Side-chain swaps in a nanobody against an AraC family regulator

The surface covered by this nanobody was a helical face and the adjoining strand of a bacterial AraC family transcriptional regulator, a hydrophobic patch with charged residues at its edges. Every structure and binding outcome described here was predicted by computer, and none was measured.

Target sequence: MSAELLIAERFALDDLSFVEMVVWQLEAPVAGCEHALKYRLAYVIEGRCVVRYDNEAGKGDHRHIGGREMQYTFRSLDALQIDFWSDVSEREARK

Starting nanobody: QVQLVESGGGLVQPGRSLRLSCAASGYGGRIYVMAWYRQAPGKQRELVASITIFGATDYADSVKGRFTISRDNGKNTVYLQMNSLKPEDTAVYYCNVFASNYWGQGTQVTVSS

The predicted pose of the binder on its target:
């Protein structure tokens, strides 16, 4: 089974924070999902991951805000990016 | 103070185009997500299109293929190009900076023969 890397980016937001985004296209659905995009999007402040979107095998699509994990309803790669950056915006507004 | 100023609305015939603009000011930081919403009389406000600072976009199904969202990051300005307009697109259009509860007065779009 082969996978295609669609996104592999790291963006510094300032001296203390960055975003990292990795997305793979699989040939079959990710375990626990109805779609074939495997991803990890992370927003890190001072070495601490404060927002994360990922999908682990068997657990489906997840969103982590601070220390809370919750299910995420996947719609598309574009929607995923909008949702992730929206959470980043909210955490940035709290700074 | 955050200020959102929408413009570009008007009365047009079905099938025509309009381009909306919205300038955001007074926001104390980088604006990562901007969006267009619309509200028709008697309806709830609905999301039309969103765009990230890096160009990822999402659209309501009702406008896909007809509307295009874009932004100018240097001006904190978002645009909505609305092609092939239908009477169902009639609404007040608002822009919004995500994580903001601030709304401007909006701009009226009316599509009528």
């Amino acid at each position: 089974m082969s996978a295609e890397l669609l996104i592999a980016e790291r963006f510094a937001l300032d001296d203390l924070s960055f975003v990292e985004m990795v997305v793979w296209q699989l040939e079959a659905p990710v375990a626990g999902c109805e779609h074939a995009l495997k991803y990890r999007l992370a927003y890190v402040i001072e070495g601490r991951c404060v927002v994360r979107y990922d999908n682990e095998a068997g657990k489906g699509d997840h969103r982590h805000i601070g220390g809370r994990e919750m299910q995420y309803t996947f719609r598309s790669l574009d929607a995923l990016q909008i949702d992730f950056w929206s959470d980043v915006s909210e955490r940035e507004a709290r700074k | 103070q955050v200020q959102l100023v929408e413009s570009g609305g008007g009365l047009v015939q079905p099938g025509r185009s309009l381009r909306l603009s919205c300038a955001a000011s007074g926001y104390g930081g980088r604006i990562y997500v901007m969006a267009w919403y619309r509200q028709a009389p008697g309806k709830q406000r609905e999301l039309v299109a969103s765009i990230t600072i890096f160009g990822a976009t999402d659209y309501a199904d009702s406008v896909k293929g007809r509307f295009t969202i874009s932004r100018d990051n240097g001006k904190n300005t978002v645009y909505l190009q609305m092609n092939s307009l239908k009477p169902e697109d009639t609404a007040v259009y608002y822009c919004n900076v995500f994580a903001s509860n601030y709304w401007g007065q909006g701009t009226q779009v009316t599509v009528s023969s």

Numbering runs sequentially along each chain, without an antibody scheme. In the starting model, the binder's Y32 and V33 in CDR1 and T52 and F54 in CDR2 surrounded the target's W85, while CDR3 lay farther along the helix. Each design was made from, and compared with, the incumbent, the best design so far. Swapped residues always belong to the binder, and the partners they touch to the target.

Design 1. S50P+F54D+D58S changed CDR2, where S50 touched I82, F54 lay against F11 and W85, and D58 formed a salt bridge with R75. Following these swaps, the nanobody was predicted to bind far more weakly. No reliable pose emerged. A charge on the aromatic patch, a lost salt bridge or a proline in the strand could each have been responsible.

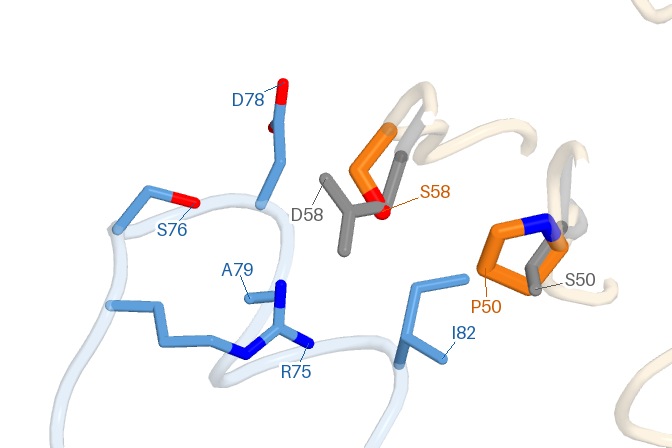
D58S and S50P laid onto the incumbent's pose, with old side chains gray, new ones orange, and target residues including R75, A79 and I82 blue. The close-ups each come from a single predicted structure, whose polar contacts are dashed; a bond that most other predictions lack is treated as absent in the text.

Design 2. F54R+D58N+A99G altered the same aromatic contact and salt bridge, along with CDR3's A99, which rested on E90. This form was predicted to perform worse than the incumbent. It docked differently, with R54 near the like-charged R75, N58 hydrogen-bonded to S89, and G99 grazing F11 and W85. The original arrangement had presumably lost its anchors.

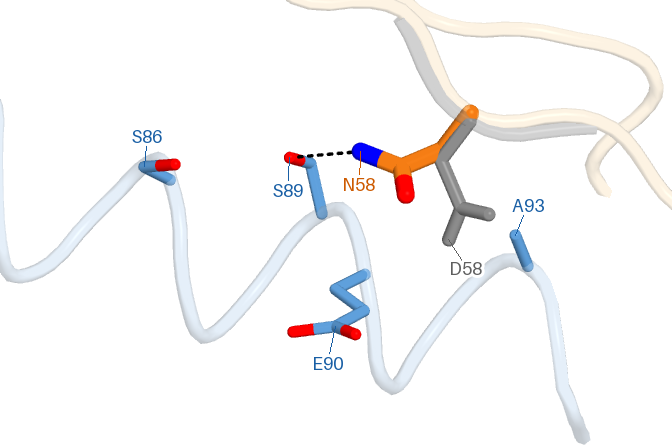
D58N near target S86, S89 and E90, with the old binder laid onto the new pose.

Design 3. S50D+A56E+D58R put new charges where CDR2 met I82, Q81 and R75, respectively. The modelled binder badly underperformed the incumbent and could not be placed with confidence. An acid against I82 and an arginine facing R75 were both plausible liabilities.

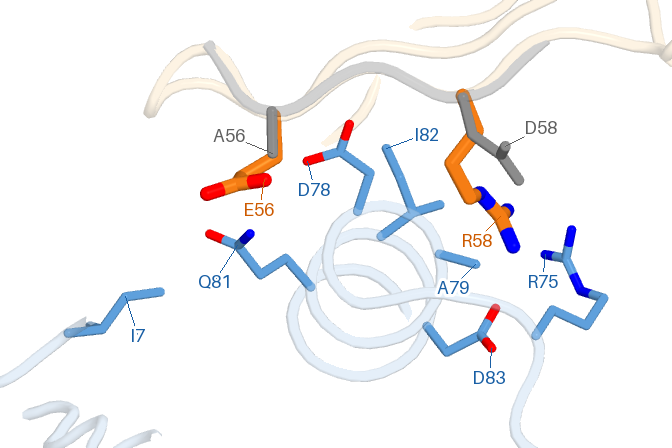
D58R and A56E laid onto the incumbent's pose, near target R75, D78 and Q81.

Design 4. D58Y changed only the aspartate that paired with R75 and touched A79. With this swap, the nanobody was expected to bind far worse. Its pose was uncertain, but a bulky neutral ring was probably a poor substitute for a small acid beside arginine.

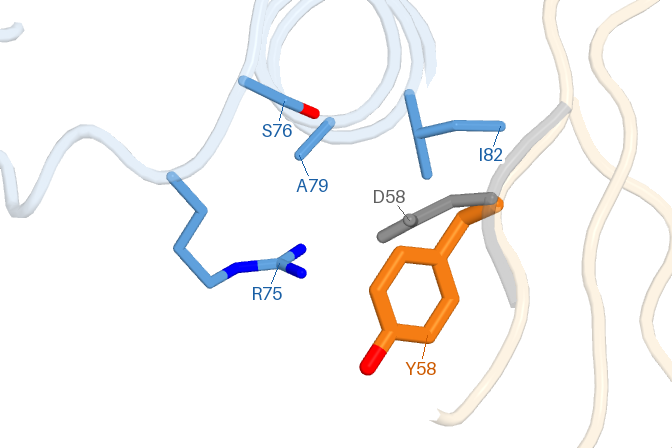
D58Y laid onto the incumbent's pose, near target R75, A79 and I82.

Design 5. Y32K replaced the CDR1 tyrosine lying against L13 and W85. It seemed to leave predicted affinity much lower. No dependable pose was found, and I suspect that a flexible, charged lysine could not cover those hydrophobic residues as the ring had.

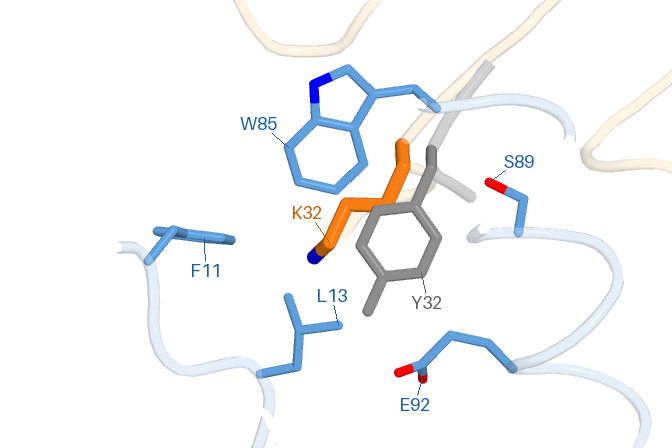
Y32K beside target L13, W85, S89 and E92.

Design 6. Y32V+F54L+D58A replaced both rings touching W85 and the acid paired with R75. Benchmarked against the incumbent, it ranked far lower for predicted binding. There was no trustworthy pose to interpret, though hydrophobic character alone was apparently not enough across these positions.

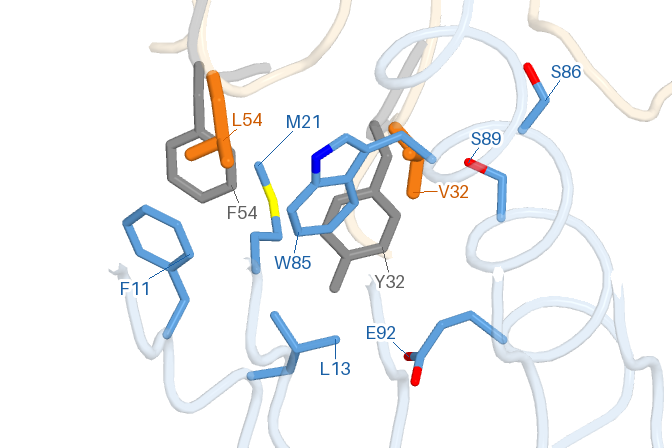
Y32V and F54L laid onto the incumbent's pose, near target F11, L13 and W85.

Design 7. F54I exchanged the ring on F11 and W85 for a branched aliphatic side chain. Following this swap, the nanobody was predicted to bind more strongly, and it became the incumbent. I54 kept both partners and reached M21. The binder's R30 now touched L13, I53 met F11, and Y32 hydrogen-bonded to E92. This closer fit apparently outweighed the loss of D58's salt bridge.

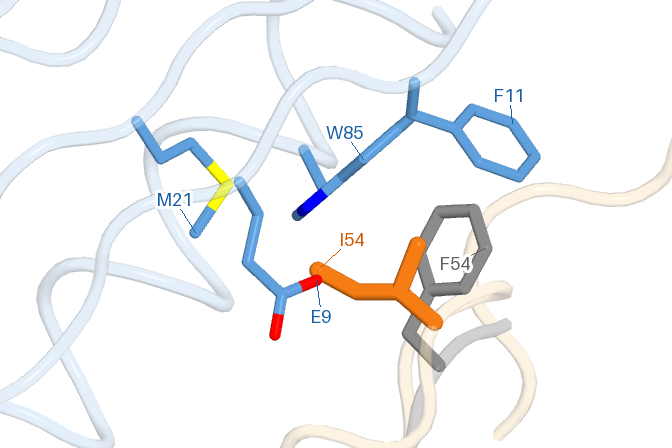
F54I beside target F11, M21 and W85.

Design 8. R30K+Y32F+I53T changed R30, which hydrogen-bonded to the backbone of A12 and L13, Y32, which bonded to E92, and I53, which touched F11 and W85. This form performed far worse than the incumbent in the prediction, with no settled pose. Modest chemical changes may have added up by weakening several contacts at once.

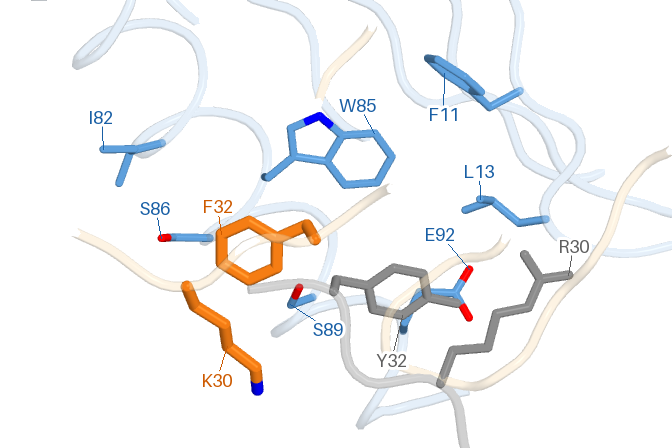
Y32F and R30K beside target F11, L13, W85 and E92.

Design 9. F98P replaced a CDR3 ring resting on S86. This binder was predicted to outbind the incumbent and succeeded it, carrying F54I+F98P. P98 made no persistent contact, while its neighbour A99 regained E90 and R30 stopped packing against L13. Proline may have helped indirectly by restraining the loop.

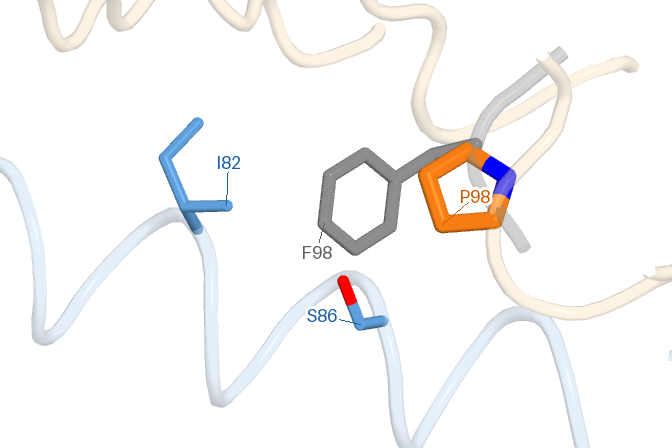
F98P beside target I82 and S86.

Design 10. I54F restored phenylalanine where isoleucine touched F11, M21 and W85. With this reversal, the nanobody was expected to bind worse. D58 recovered its salt bridge, but position 54 lost M21, R30 lost F11, and I53 lost W85. Here too, packing seemed to count for more than the ion pair.

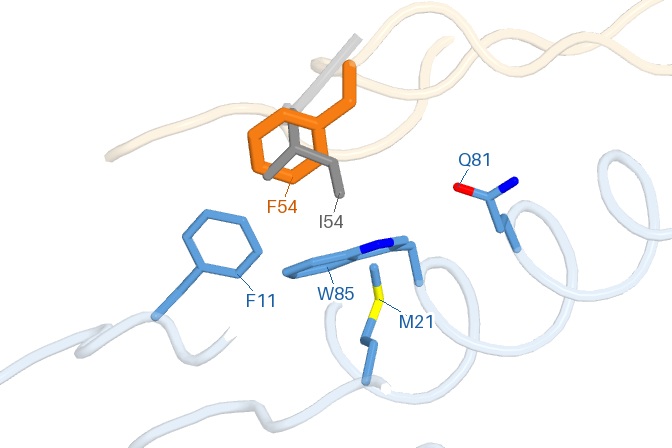
I54F beside target F11, M21 and W85.

Design 11. R30K+Y32L+I54F combined that reversal with swaps of R30, which held F11 and the L13 backbone, and Y32, which spanned L13, W85, S89 and E92. Predicted affinity came out lower. K30 had no lasting partner, L32 touched W85, V88 and S89, and F54 lost M21. The salt bridge returned, but probably could not offset a looser hold on the target's strand.

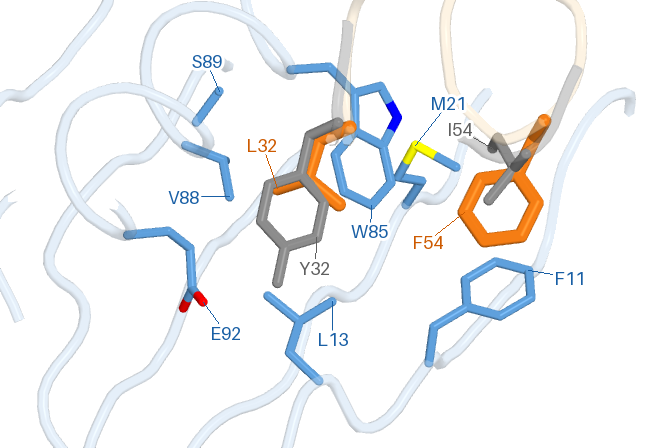
Y32L and I54F beside target F11, L13, W85 and V88.

Design 12. D58F replaced an aspartate that, in this incumbent, sat against the like-charged D78. The variant ranked lower for predicted binding. F58 lay against A79 and I82, so neither removing an apparent repulsion nor adding hydrophobic contact seemed to make up for losing the acid.

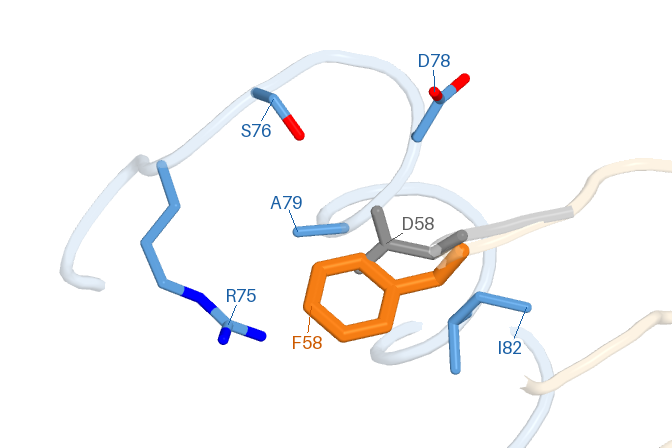
D58F beside target R75, D78, A79 and I82.

Design 13. D58N neutralized that same aspartate beside D78 while preserving its shape. Following the swap, modelled binding was far weaker. N58 still touched D78, and the contacts did not explain the drop. Longer-range attraction between the acid and R75 might have mattered.

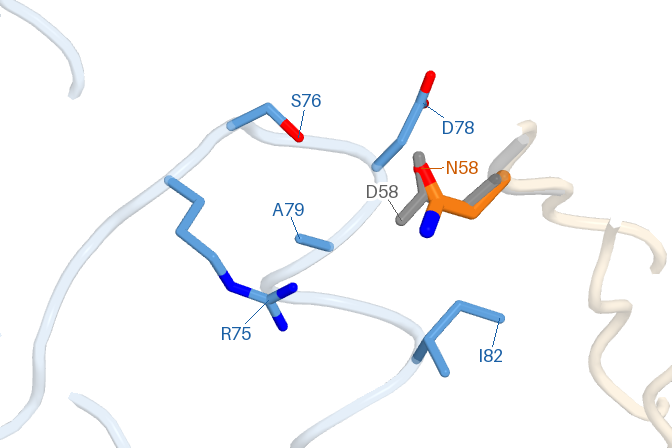
D58N beside target R75, D78 and A79.

Design 14. Y32P removed the ring spanning L13, W85, S89 and E92. This form was predicted to perform far worse than the incumbent, and its placement was unresolved. Proline offers little covering surface and may also have distorted CDR1.

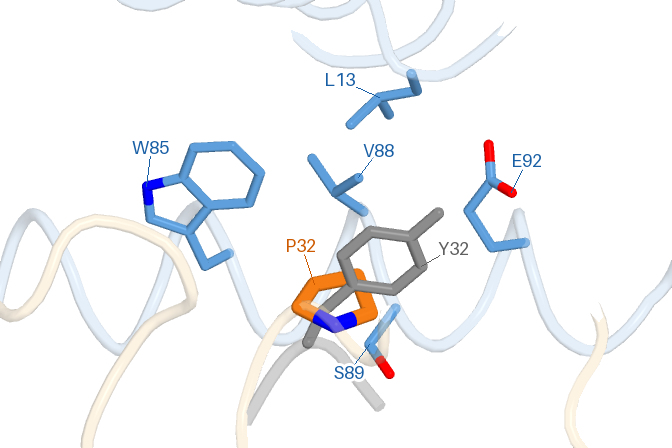
Y32P beside target L13, W85, S89 and E92.

Design 15. Y32F removed only the hydroxyl from the tyrosine that hydrogen-bonded to E92. The modelled binder underperformed the incumbent. F32 kept the same packing partners without the hydrogen bond, suggesting that the hydroxyl contributed in this setting.

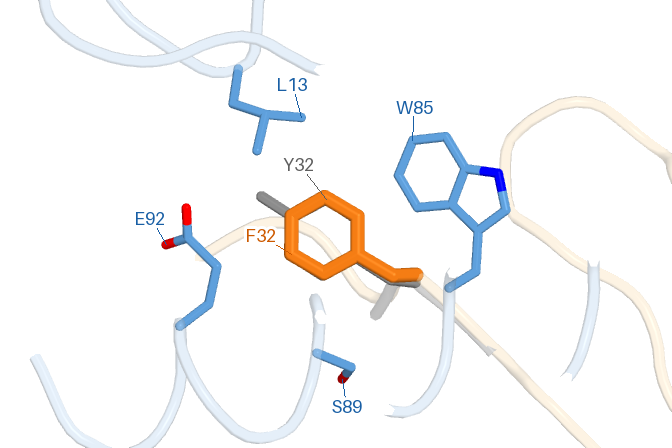
Y32F beside target L13, W85, S89 and E92.

Design 16. T52V exchanged a hydroxyl for a methyl on the CDR2 residue touching I82 and W85. With this swap, the nanobody was expected to bind far worse. V52 kept both partners, while I53 lost W85 and D58 regained R75. These shifts hardly explained so large a penalty; perhaps the hydroxyl had supported the loop's shape.

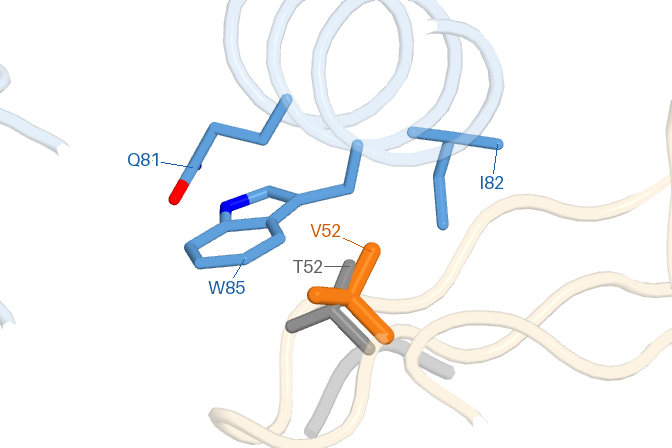
T52V beside target Q81, I82 and W85.

Design 17. Y27F+R30F+V33I changed CDR1, where Y27 had no stable partner, R30 held F11 and the L13 backbone, and V33 touched W85. It appeared to leave computed affinity much lower. F27 stayed unengaged, F30 only brushed L13, and I33 met I82 and S86 instead of W85. The lost backbone bond and the extra bulk at 33 were both possible causes.

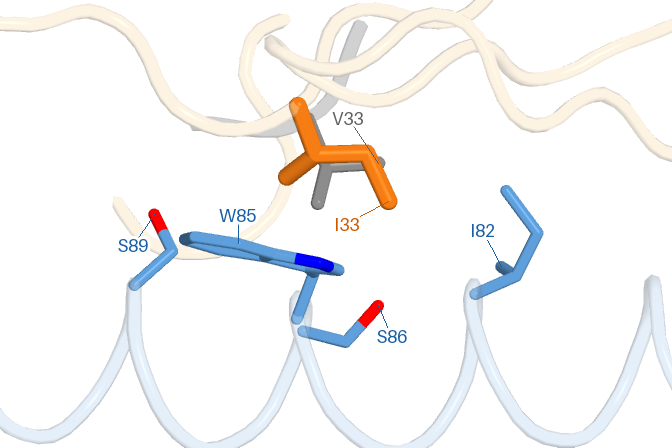
V33I beside target I82, W85 and S86.

Design 18. I54F+A56V+V97G changed I54 on F11, M21 and W85, A56 on Q81, and CDR3's V97, which had no regular target contact. Benchmarked against the incumbent, it ranked higher for predicted binding and replaced it. V56 reached D78 as well as Q81, Y27 met A93, and D58 regained R75 and A79, while G97 remained without a partner. The M21 contact, Y32's hydrogen bond and some packing by R30 and I53 were lost. Since I54F alone had hurt, the gain presumably depended on A56V, V97G or their interplay with it.

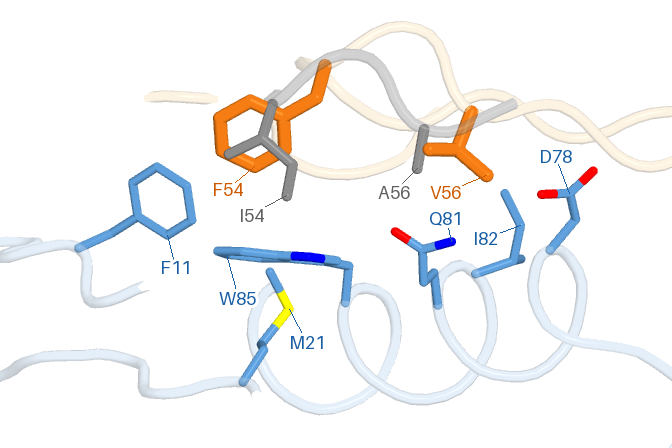
I54F and A56V beside target F11, D78, Q81 and W85.

The best design overall was design 18, with a confidently modelled interface and predicted binding far better than the start. It carried A56V+V97G+F98P, position 54 having returned to phenylalanine.

Final nanobody: QVQLVESGGGLVQPGRSLRLSCAASGYGGRIYVMAWYRQAPGKQRELVASITIFGVTDYADSVKGRFTISRDNGKNTVYLQMNSLKPEDTAVYYCNGPASNYWGQGTQVTVSS

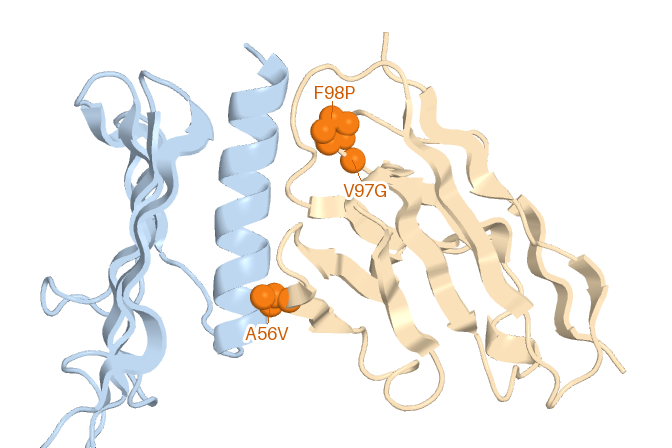
The final complex, with the target pale blue, the binder pale orange, and side chains that differ from the start as orange spheres.

The predictions favored a binder that surrounded the target's W85 and covered nearby F11, L13 and I82. That meant tyrosine at binder position 32, threonine over valine at 52, and a hydrophobic residue at 54, where isoleucine won the direct comparisons although phenylalanine served in the best combination. R30 held the target's strand backbone, V33 touched W85 and S50 touched I82, but none was tested alone. At the edge near the target's R75, aspartate was preferred at 58, even when no salt bridge was visible.

The favored combination also had valine at 56, against D78 and Q81, and glycine and proline at 97 and 98. In that CDR3, the backbone of P98 hydrogen-bonded to the target's S89, and S100 to its E90. The predictions argued against replacing Y32 or D58 and, less cleanly, against putting charges on the hydrophobic patch. They also gave no reason to assume that a near-identical side chain was safe, since T52V and D58N each carried a large predicted cost.